# Mutating a nanobody against cell division protein ZapA

The target is ZapA, from Bacteria candidate phyla: MSSRVELTLLGQTLTVRTEASEGYVRTLARYLETRVATLHESGVQDPSKALLLAALDITDELFRAREDKDKTAGDVGARLGALLTLLEQATPKPP

The starting nanobody is: EVQLVESGGGLVQAGGSLRLSCVASGIDVSTAYLAWYRQPPGNERDWVATIGTDGTKYADSVKGRFTVSRDNAKNTLYLQMNSLEPEDTATYYCWDFANNIWGQGTLVTVSS

Folding the sequences together gives this model.
Amino acid sequence: MSSRVELTLLGQTLTVRTEASEGYVRTLARYLETRVATLHESGVQDPSKALLLAALDITDELFRAREDKDKTAGDVGARLGALLTLLEQATPKPP
Amino acid sequence: EVQLVESGGGLVQAGGSLRLSCVASGIDVSTAYLAWYRQPPGNERDWVATIGTDGTKYADSVKGRFTVSRDNAKNTLYLQMNSLEPEDTATYYCWDFANNIWGQGTLVTVSS
């Protein structure tokens, strides 16, 4: 049975319909906020860009975790890592 | 309309303390994702601290000396600065992530 969890994420209120516990959903939100904060430390201040890069970073982590259970690493994860590096090199410094 | 207004800056001697305020309107400080940045004279803006739902992060250069807090009744974000050093001299800004809004800044000068 799914329920609605209302939470605040990056200063925005969201309602998430999920069968997961409220505590678990808040853990996911906290994880994302931590990744965005790391990007702020590296100089990525644009909120849209910071969110996109955080999403790519988390997606890369997911693909690497799946490959650890199988066998072949490096295919998709290496390409995503190279893309993230290129995006960061092209990012202007924050104002 | 979202507005952030910093205050509390001034001249202080090294080793001293200062508390900055950021009064918000148009957002709820209790749930906002907010940050403090500073811009030293003639330099780029540097990240100082971030406060989100799950707590606060600090730049290494200020960790242990600076503390961020919220006063929800006054819709205000604070930056408590202790053990100030001349390198802390800068214009301090608060910033709201969701709306990408900056305050006007408040100048802190730390004399040696």

The site combines a helical face of ZapA, running from R30 to E41, with strand and loop residues T8 to Q12 and a patch around Q45 and P47. The nanobody's Y33 and F97 lie against target L10 and H40, its CDR2 reaches target T8, R30 and A37, and its framework covers target H40, E41 and Q45.

All structures and binding changes here come from computation, not from the lab. Numbering is sequential along each chain rather than by an antibody scheme. Mutations are always in the nanobody, and each trial is compared with the parent sequence, the best design up to that point.

## Trial 1: F97Y and A98L

With F97Y and A98L in CDR3, predicted affinity goes up sharply. Y97 keeps the phenylalanine's contacts with target L10, V36, H40 and P47, and adds a hydrogen bond to the P47 backbone. L98 rests against target Q12, which alanine only grazed. Nearby, binder K57 gains target T38 and binder W95 gains target Q45. Either mutation could contribute, and both enter the parent sequence.

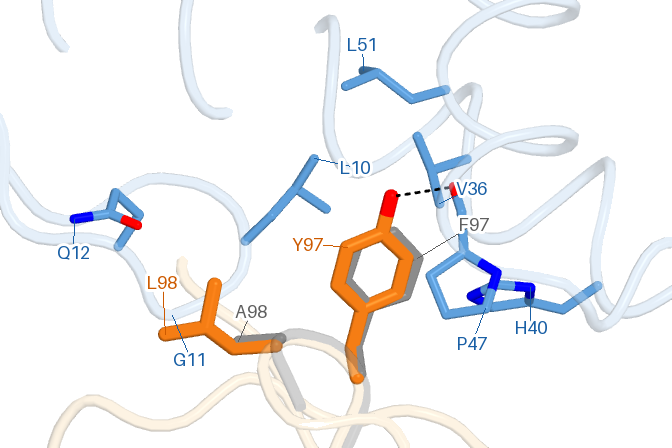
F97Y and A98L beside target L10, Q12, H40 and P47, with old side chains gray, new ones orange and target residues blue. Each close-up shows one of several predicted models, with close polar atoms joined by dashes; the description keeps to bonds found in a majority of the models.

## Trial 2: D54I and K57D

The thing to know about D54I and K57D, both in CDR2, is that they greatly weaken the predicted interaction. In the parent, D54 forms a salt bridge with target R30, and K57 forms one with target E41 while touching A37 and T38. The variant has no reliable placement. An aspartate facing E41 may be repelled, but its effect cannot be separated from the isoleucine's.

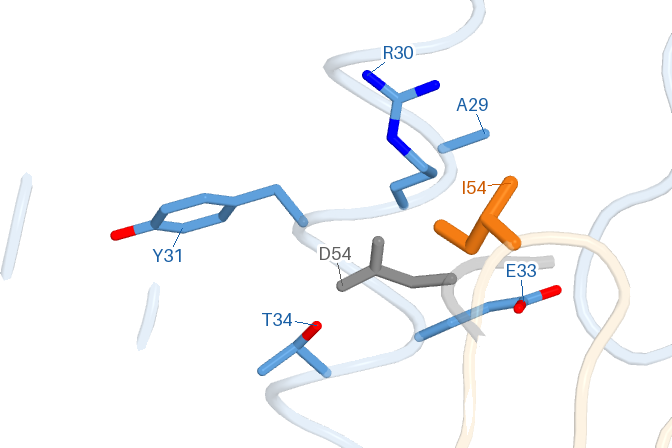
D54I overlaid on the parent's pose, near target R30, E33 and T34.

## Trial 3: A32S and K57Y

Carrying A32S in CDR1 and K57Y in CDR2, the binder falls far below the parent in predicted binding. A32 only brushes target G11, while K57 lies along the target helix. No trustworthy complex emerges, so the contacts cannot tell us which change is responsible.

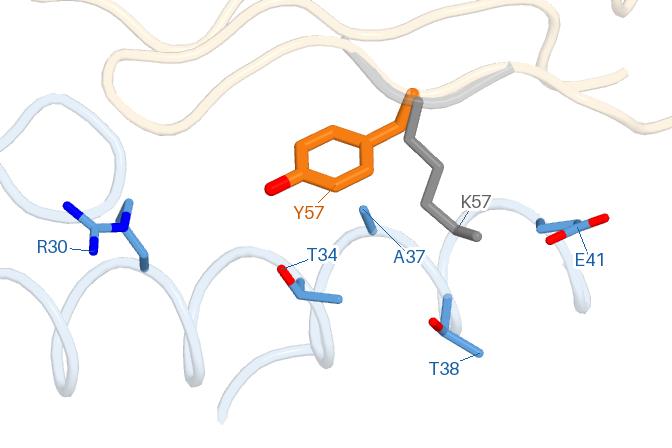
K57Y superimposed on the parent's pose, near target T34, A37, T38 and E41.

## Trial 4: T31H and N100L

The model's verdict on T31H in CDR1 and N100L in CDR3 is severely impaired binding, with the binder's position left uncertain. T31 sits at the edge of target T8 and G11. N100 touches target P47 and hydrogen-bonds to Q45. Leucine cannot make that side-chain bond, and histidine needs more room than threonine, so either could be costly.

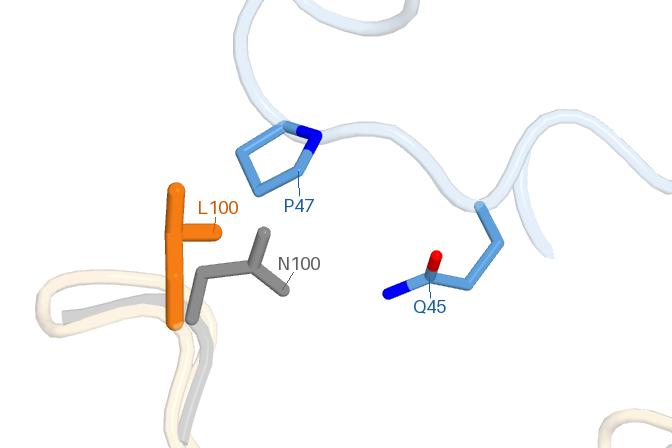
N100L overlaid on the parent's pose, beside target Q45 and P47.

## Trial 5: Y33W and D54F

Y33W in CDR1 and D54F in CDR2 send predicted affinity steeply down. W33 retains target L10 and H40 but trades E33 for V36 and A37. F54 spreads over target R30, E33 and A37, without the salt bridge. Binder W47 loses target H40, binder K57 loses target T38, and binder D60 moves away from the like charge of target E41. The two larger rings may be pushing the surrounding interface out of place.

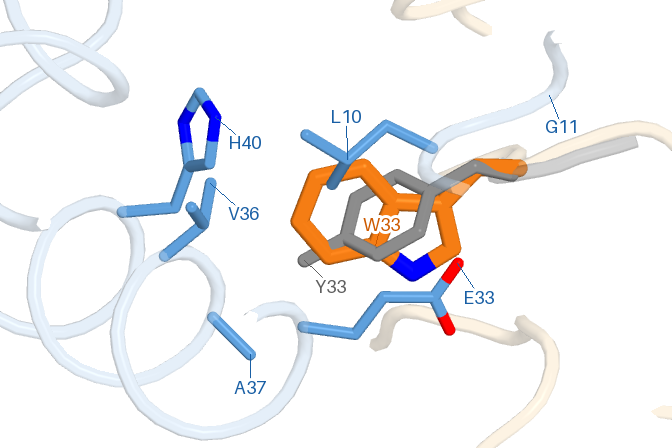
Y33W among target L10, E33, V36, A37 and H40.

## Trial 6: D54E and L98I

D54E and L98I together weaken the modelled interaction. E54 still forms the salt bridge with target R30, and I98 still touches target Q12. The contacts do not explain the loss, a reminder that chemically conservative changes can still carry a cost.

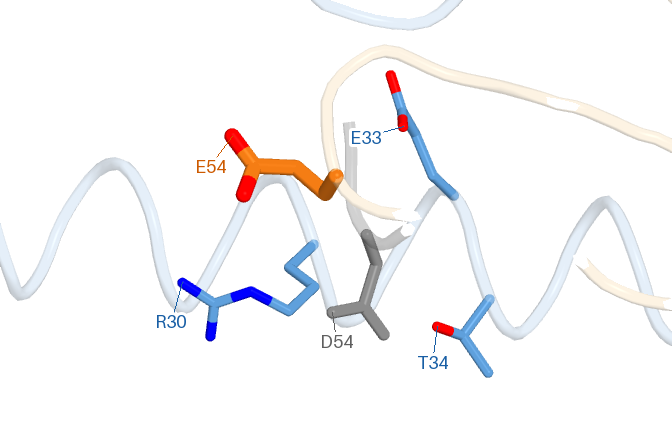
D54E beside target R30, E33 and T34.

## Trial 7: K57A and L98V

With K57A and L98V, the binder is predicted to underperform the parent badly, and it has no dependable pose. Both side chains shrink. Alanine probably cannot cover target A37 and T38 as lysine does, and valine has less reach toward target Q12. This trial alone cannot divide the loss between them.

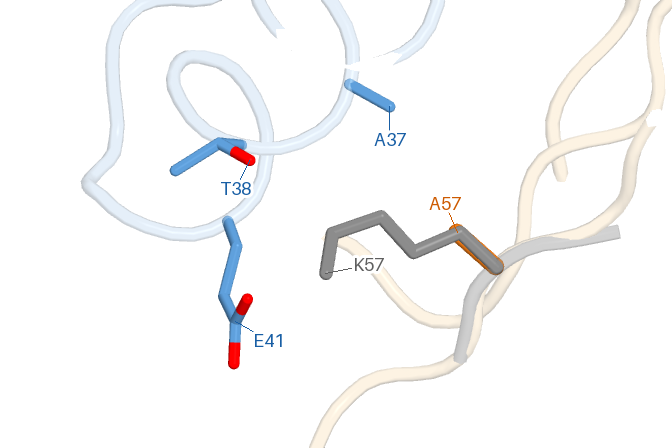
K57A placed on the parent's pose, facing target A37, T38 and E41.

## Trial 8: Y33R and L98N

For Y33R and L98N, the model gives much poorer binding and no settled complex. The parent's Y33 lies against target L10, E33 and H40, and its L98 against target Q12. Arginine might seem a match for E33, but it may replace a flat ring poorly next to L10. Asparagine also removes hydrophobic surface at position 98.

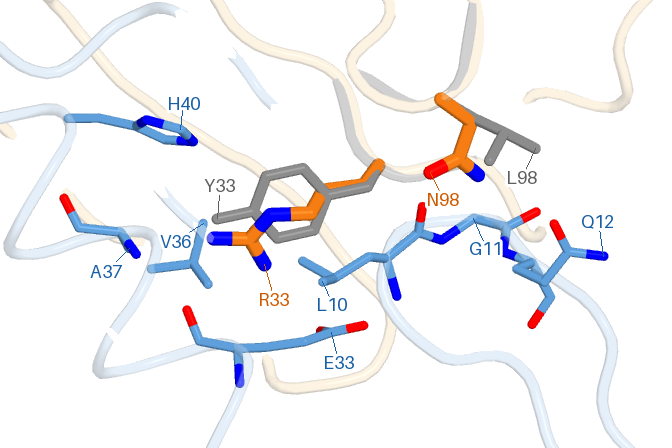
Y33R and L98N overlaid on the parent's pose, near target L10, Q12, E33 and H40.

## Trial 9: D54A

With D54A alone, predicted affinity goes up. Alanine gives up the salt bridge to target R30 but still touches that residue, and its backbone now hydrogen-bonds to target E33. The salt bridge is evidently dispensable. A small, neutral side chain may let CDR2 settle closer to the acidic E33, which would also fit the poorer results for pairs containing isoleucine, phenylalanine or glutamate here. D54A joins the parent sequence.

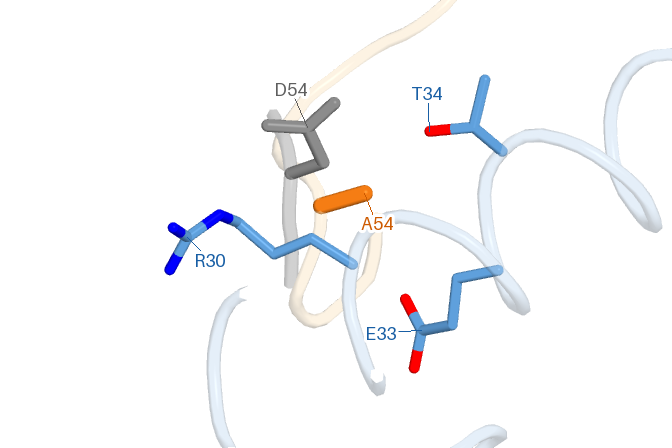
D54A next to target R30, E33 and T34.

## Trial 10: Y97R and L98I

The combination of Y97R and L98I greatly weakens the computed interaction, leaving no credible pose. Y97 fits among target L10, V36, H40 and P47, and a flexible, charged arginine probably suits this largely nonpolar spot poorly. L98I, opposite target Q12, also appeared in the weaker variant of trial 6 and may share the responsibility.

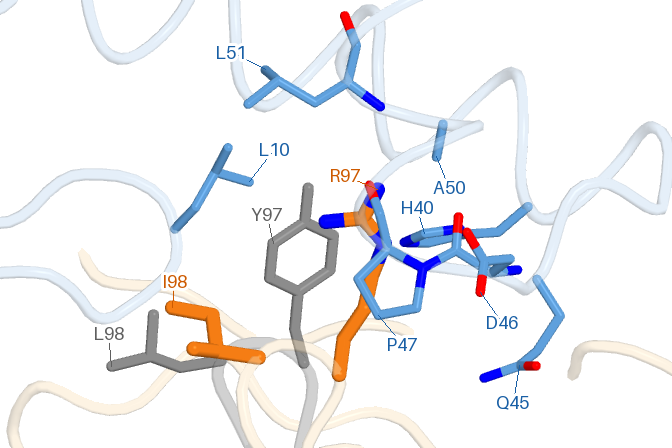
Y97R and L98I superimposed on the parent's pose, with target L10, H40, P47 and L51.

## Trial 11: Y33L and W95S

Given Y33L and the CDR3 mutation W95S, the binder trails the parent by a wide margin in predicted binding. Y33 in the current parent hydrogen-bonds to target H40 as well as touching it, and W95 covers target H40, Q45 and P47. The variant cannot be placed reliably, plausibly because two rings around H40 disappear at once.

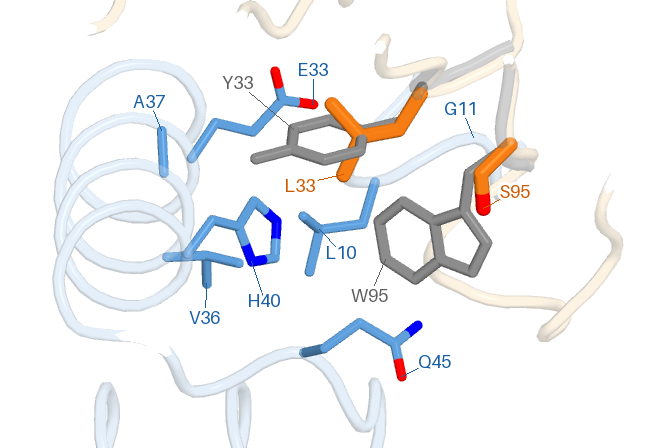
Y33L and W95S overlaid on the parent's pose, near target L10, H40 and Q45.

## Trial 12: L98T and N100V

The prediction for L98T and N100V is heavily impaired binding, with no clear binding mode. Threonine offers target Q12 less nonpolar surface, and valine cannot reproduce the side-chain hydrogen bond from N100 to target Q45. Both hydrophobic replacements of N100 have now fared poorly, although each came with a second mutation.

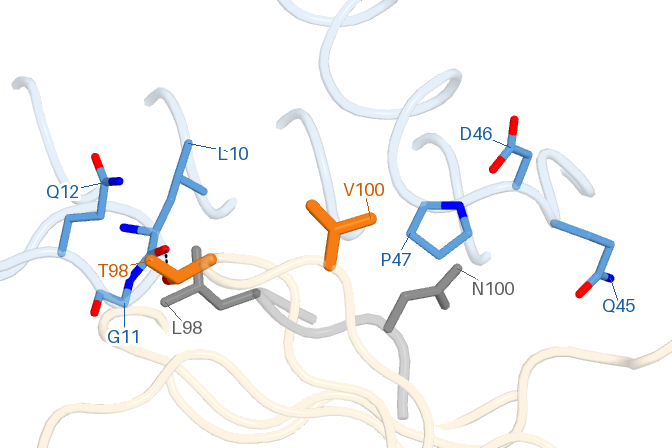
L98T and N100V near target Q12, Q45 and P47.

## Trial 13: T50Y and K57W

Under T50Y and K57W in CDR2, predicted affinity drops sharply and the pose becomes uncertain. T50 makes only glancing contact with target H40, while K57 now touches target A37 and T38 without its earlier salt bridge. Crowding is a possible cause, especially with a tyrosine added near the rings already surrounding H40.

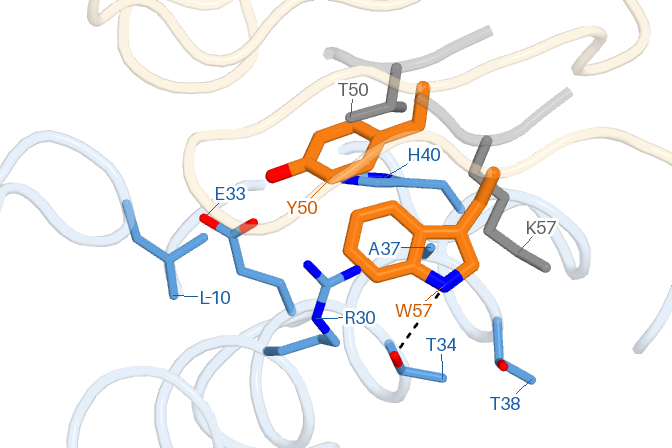
T50Y and K57W near target E33, A37, T38 and H40.

## Trial 14: L98V

L98V by itself leaves the predicted interaction about where it was. Valine keeps target Q12 and adds G11, so this position accepts a shorter hydrophobic side chain. That points toward K57A as the main problem in trial 7, though the parent then still had D54. The parent keeps L98.

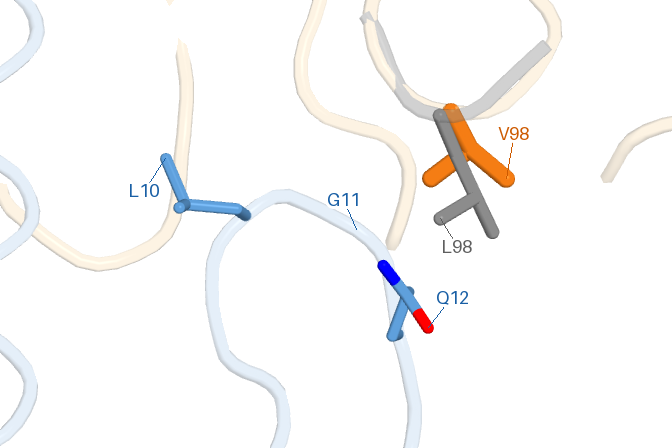
L98V beside target L10, G11 and Q12.

## Trial 15: G52D and L98V

With G52D in CDR2 and L98V, the binder is expected to do far worse than the parent, and no convincing complex forms. Because L98V alone is neutral, G52D is the likely cause. G52 just skims target E33, so aspartate would bring both bulk and negative charge close to an acidic residue.

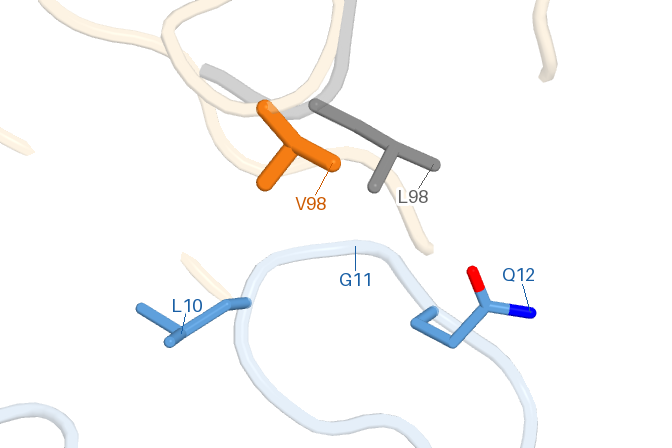
L98V placed on the parent's pose, near target L10, G11 and Q12.

## Trial 16: Y33A and T53N

The model gives Y33A and the CDR2 mutation T53N greatly reduced binding and no well-defined pose. Alanine removes the ring lying against target L10, E33 and H40. T53 hydrogen-bonds to the target's T8 backbone and to E33, and asparagine may not match that geometry. Either loss could matter.

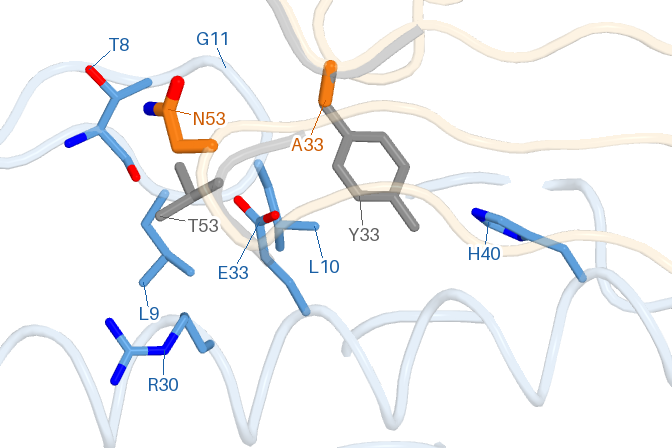
Y33A and T53N overlaid on the parent's pose, near target T8, L10, E33 and H40.

## Trial 17: D28T and K57Y

With D28T in CDR1 and K57Y, predicted affinity goes up, and both are kept. Position 28 has no persistent target contact before or after. Y57 leaves target T38, lies along E33, T34 and A37, and hydrogen-bonds to E33. Binder T31 now touches target T8, and binder G55 and D60 gain backbone hydrogen bonds with target E33 and E41 respectively. Binder T53 loses one bond to E33.

The contacts suggest that tyrosine drives the gain, but D28T is never tested alone. K57Y also appeared in the much weaker variant of trial 3, so the difference may lie in A32S there, or in having A54 and T28 here.

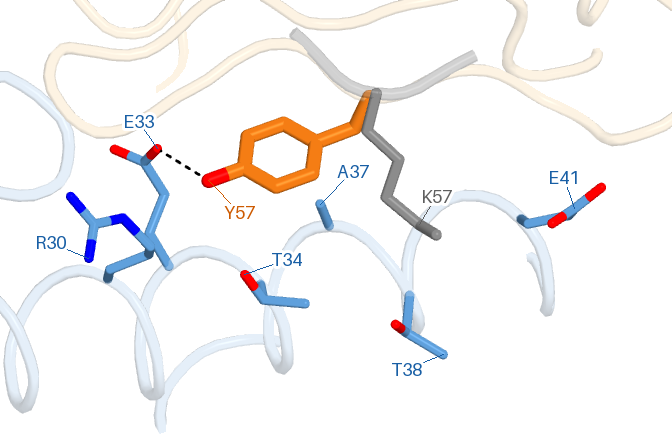
K57Y beside target E33, T34, A37 and T38.

## The resulting design

The best design comes from trial 17 and carries D28T, D54A, K57Y, F97Y and A98L. Its modelled interface is confident, and its predicted binding is far better than that of the start.

Its sequence is: EVQLVESGGGLVQAGGSLRLSCVASGITVSTAYLAWYRQPPGNERDWVATIGTAGTYYADSVKGRFTVSRDNAKNTLYLQMNSLEPEDTATYYCWDYLNNIWGQGTLVTVSS

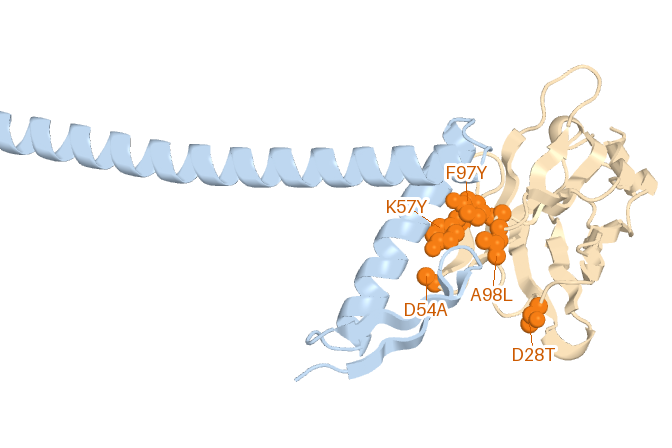
The whole final complex, with the target pale blue, the binder pale orange and side chains that differ from the start as orange spheres.

## What ZapA wants from a binder

The predictions favor an aromatic core around target L10, H40 and P47, supplied by binder Y33, W95 and Y97, with framework W47 alongside. The two tyrosines combine packing with hydrogen bonds. Binder N100 provides a polar partner for target Q45, which framework Y37 and W102 also cover. Opposite target Q12, leucine or valine serves at binder position 98.

Along the target helix, the predictions favor a compact, uncharged CDR2 that hydrogen-bonds to E33: glycine at 52, threonine at 53, alanine at 54 and, in this background, tyrosine at 57. Neither of the earlier salt bridges, to target R30 and E41, is needed.

They disfavor acidic side chains at binder positions 52 and 57, bulk at 50 and 54, replacing the core rings, and hydrophobic residues at 100. The evidence is clearest for D54A, L98V and G52D, while the other preferences are inferred from paired mutations.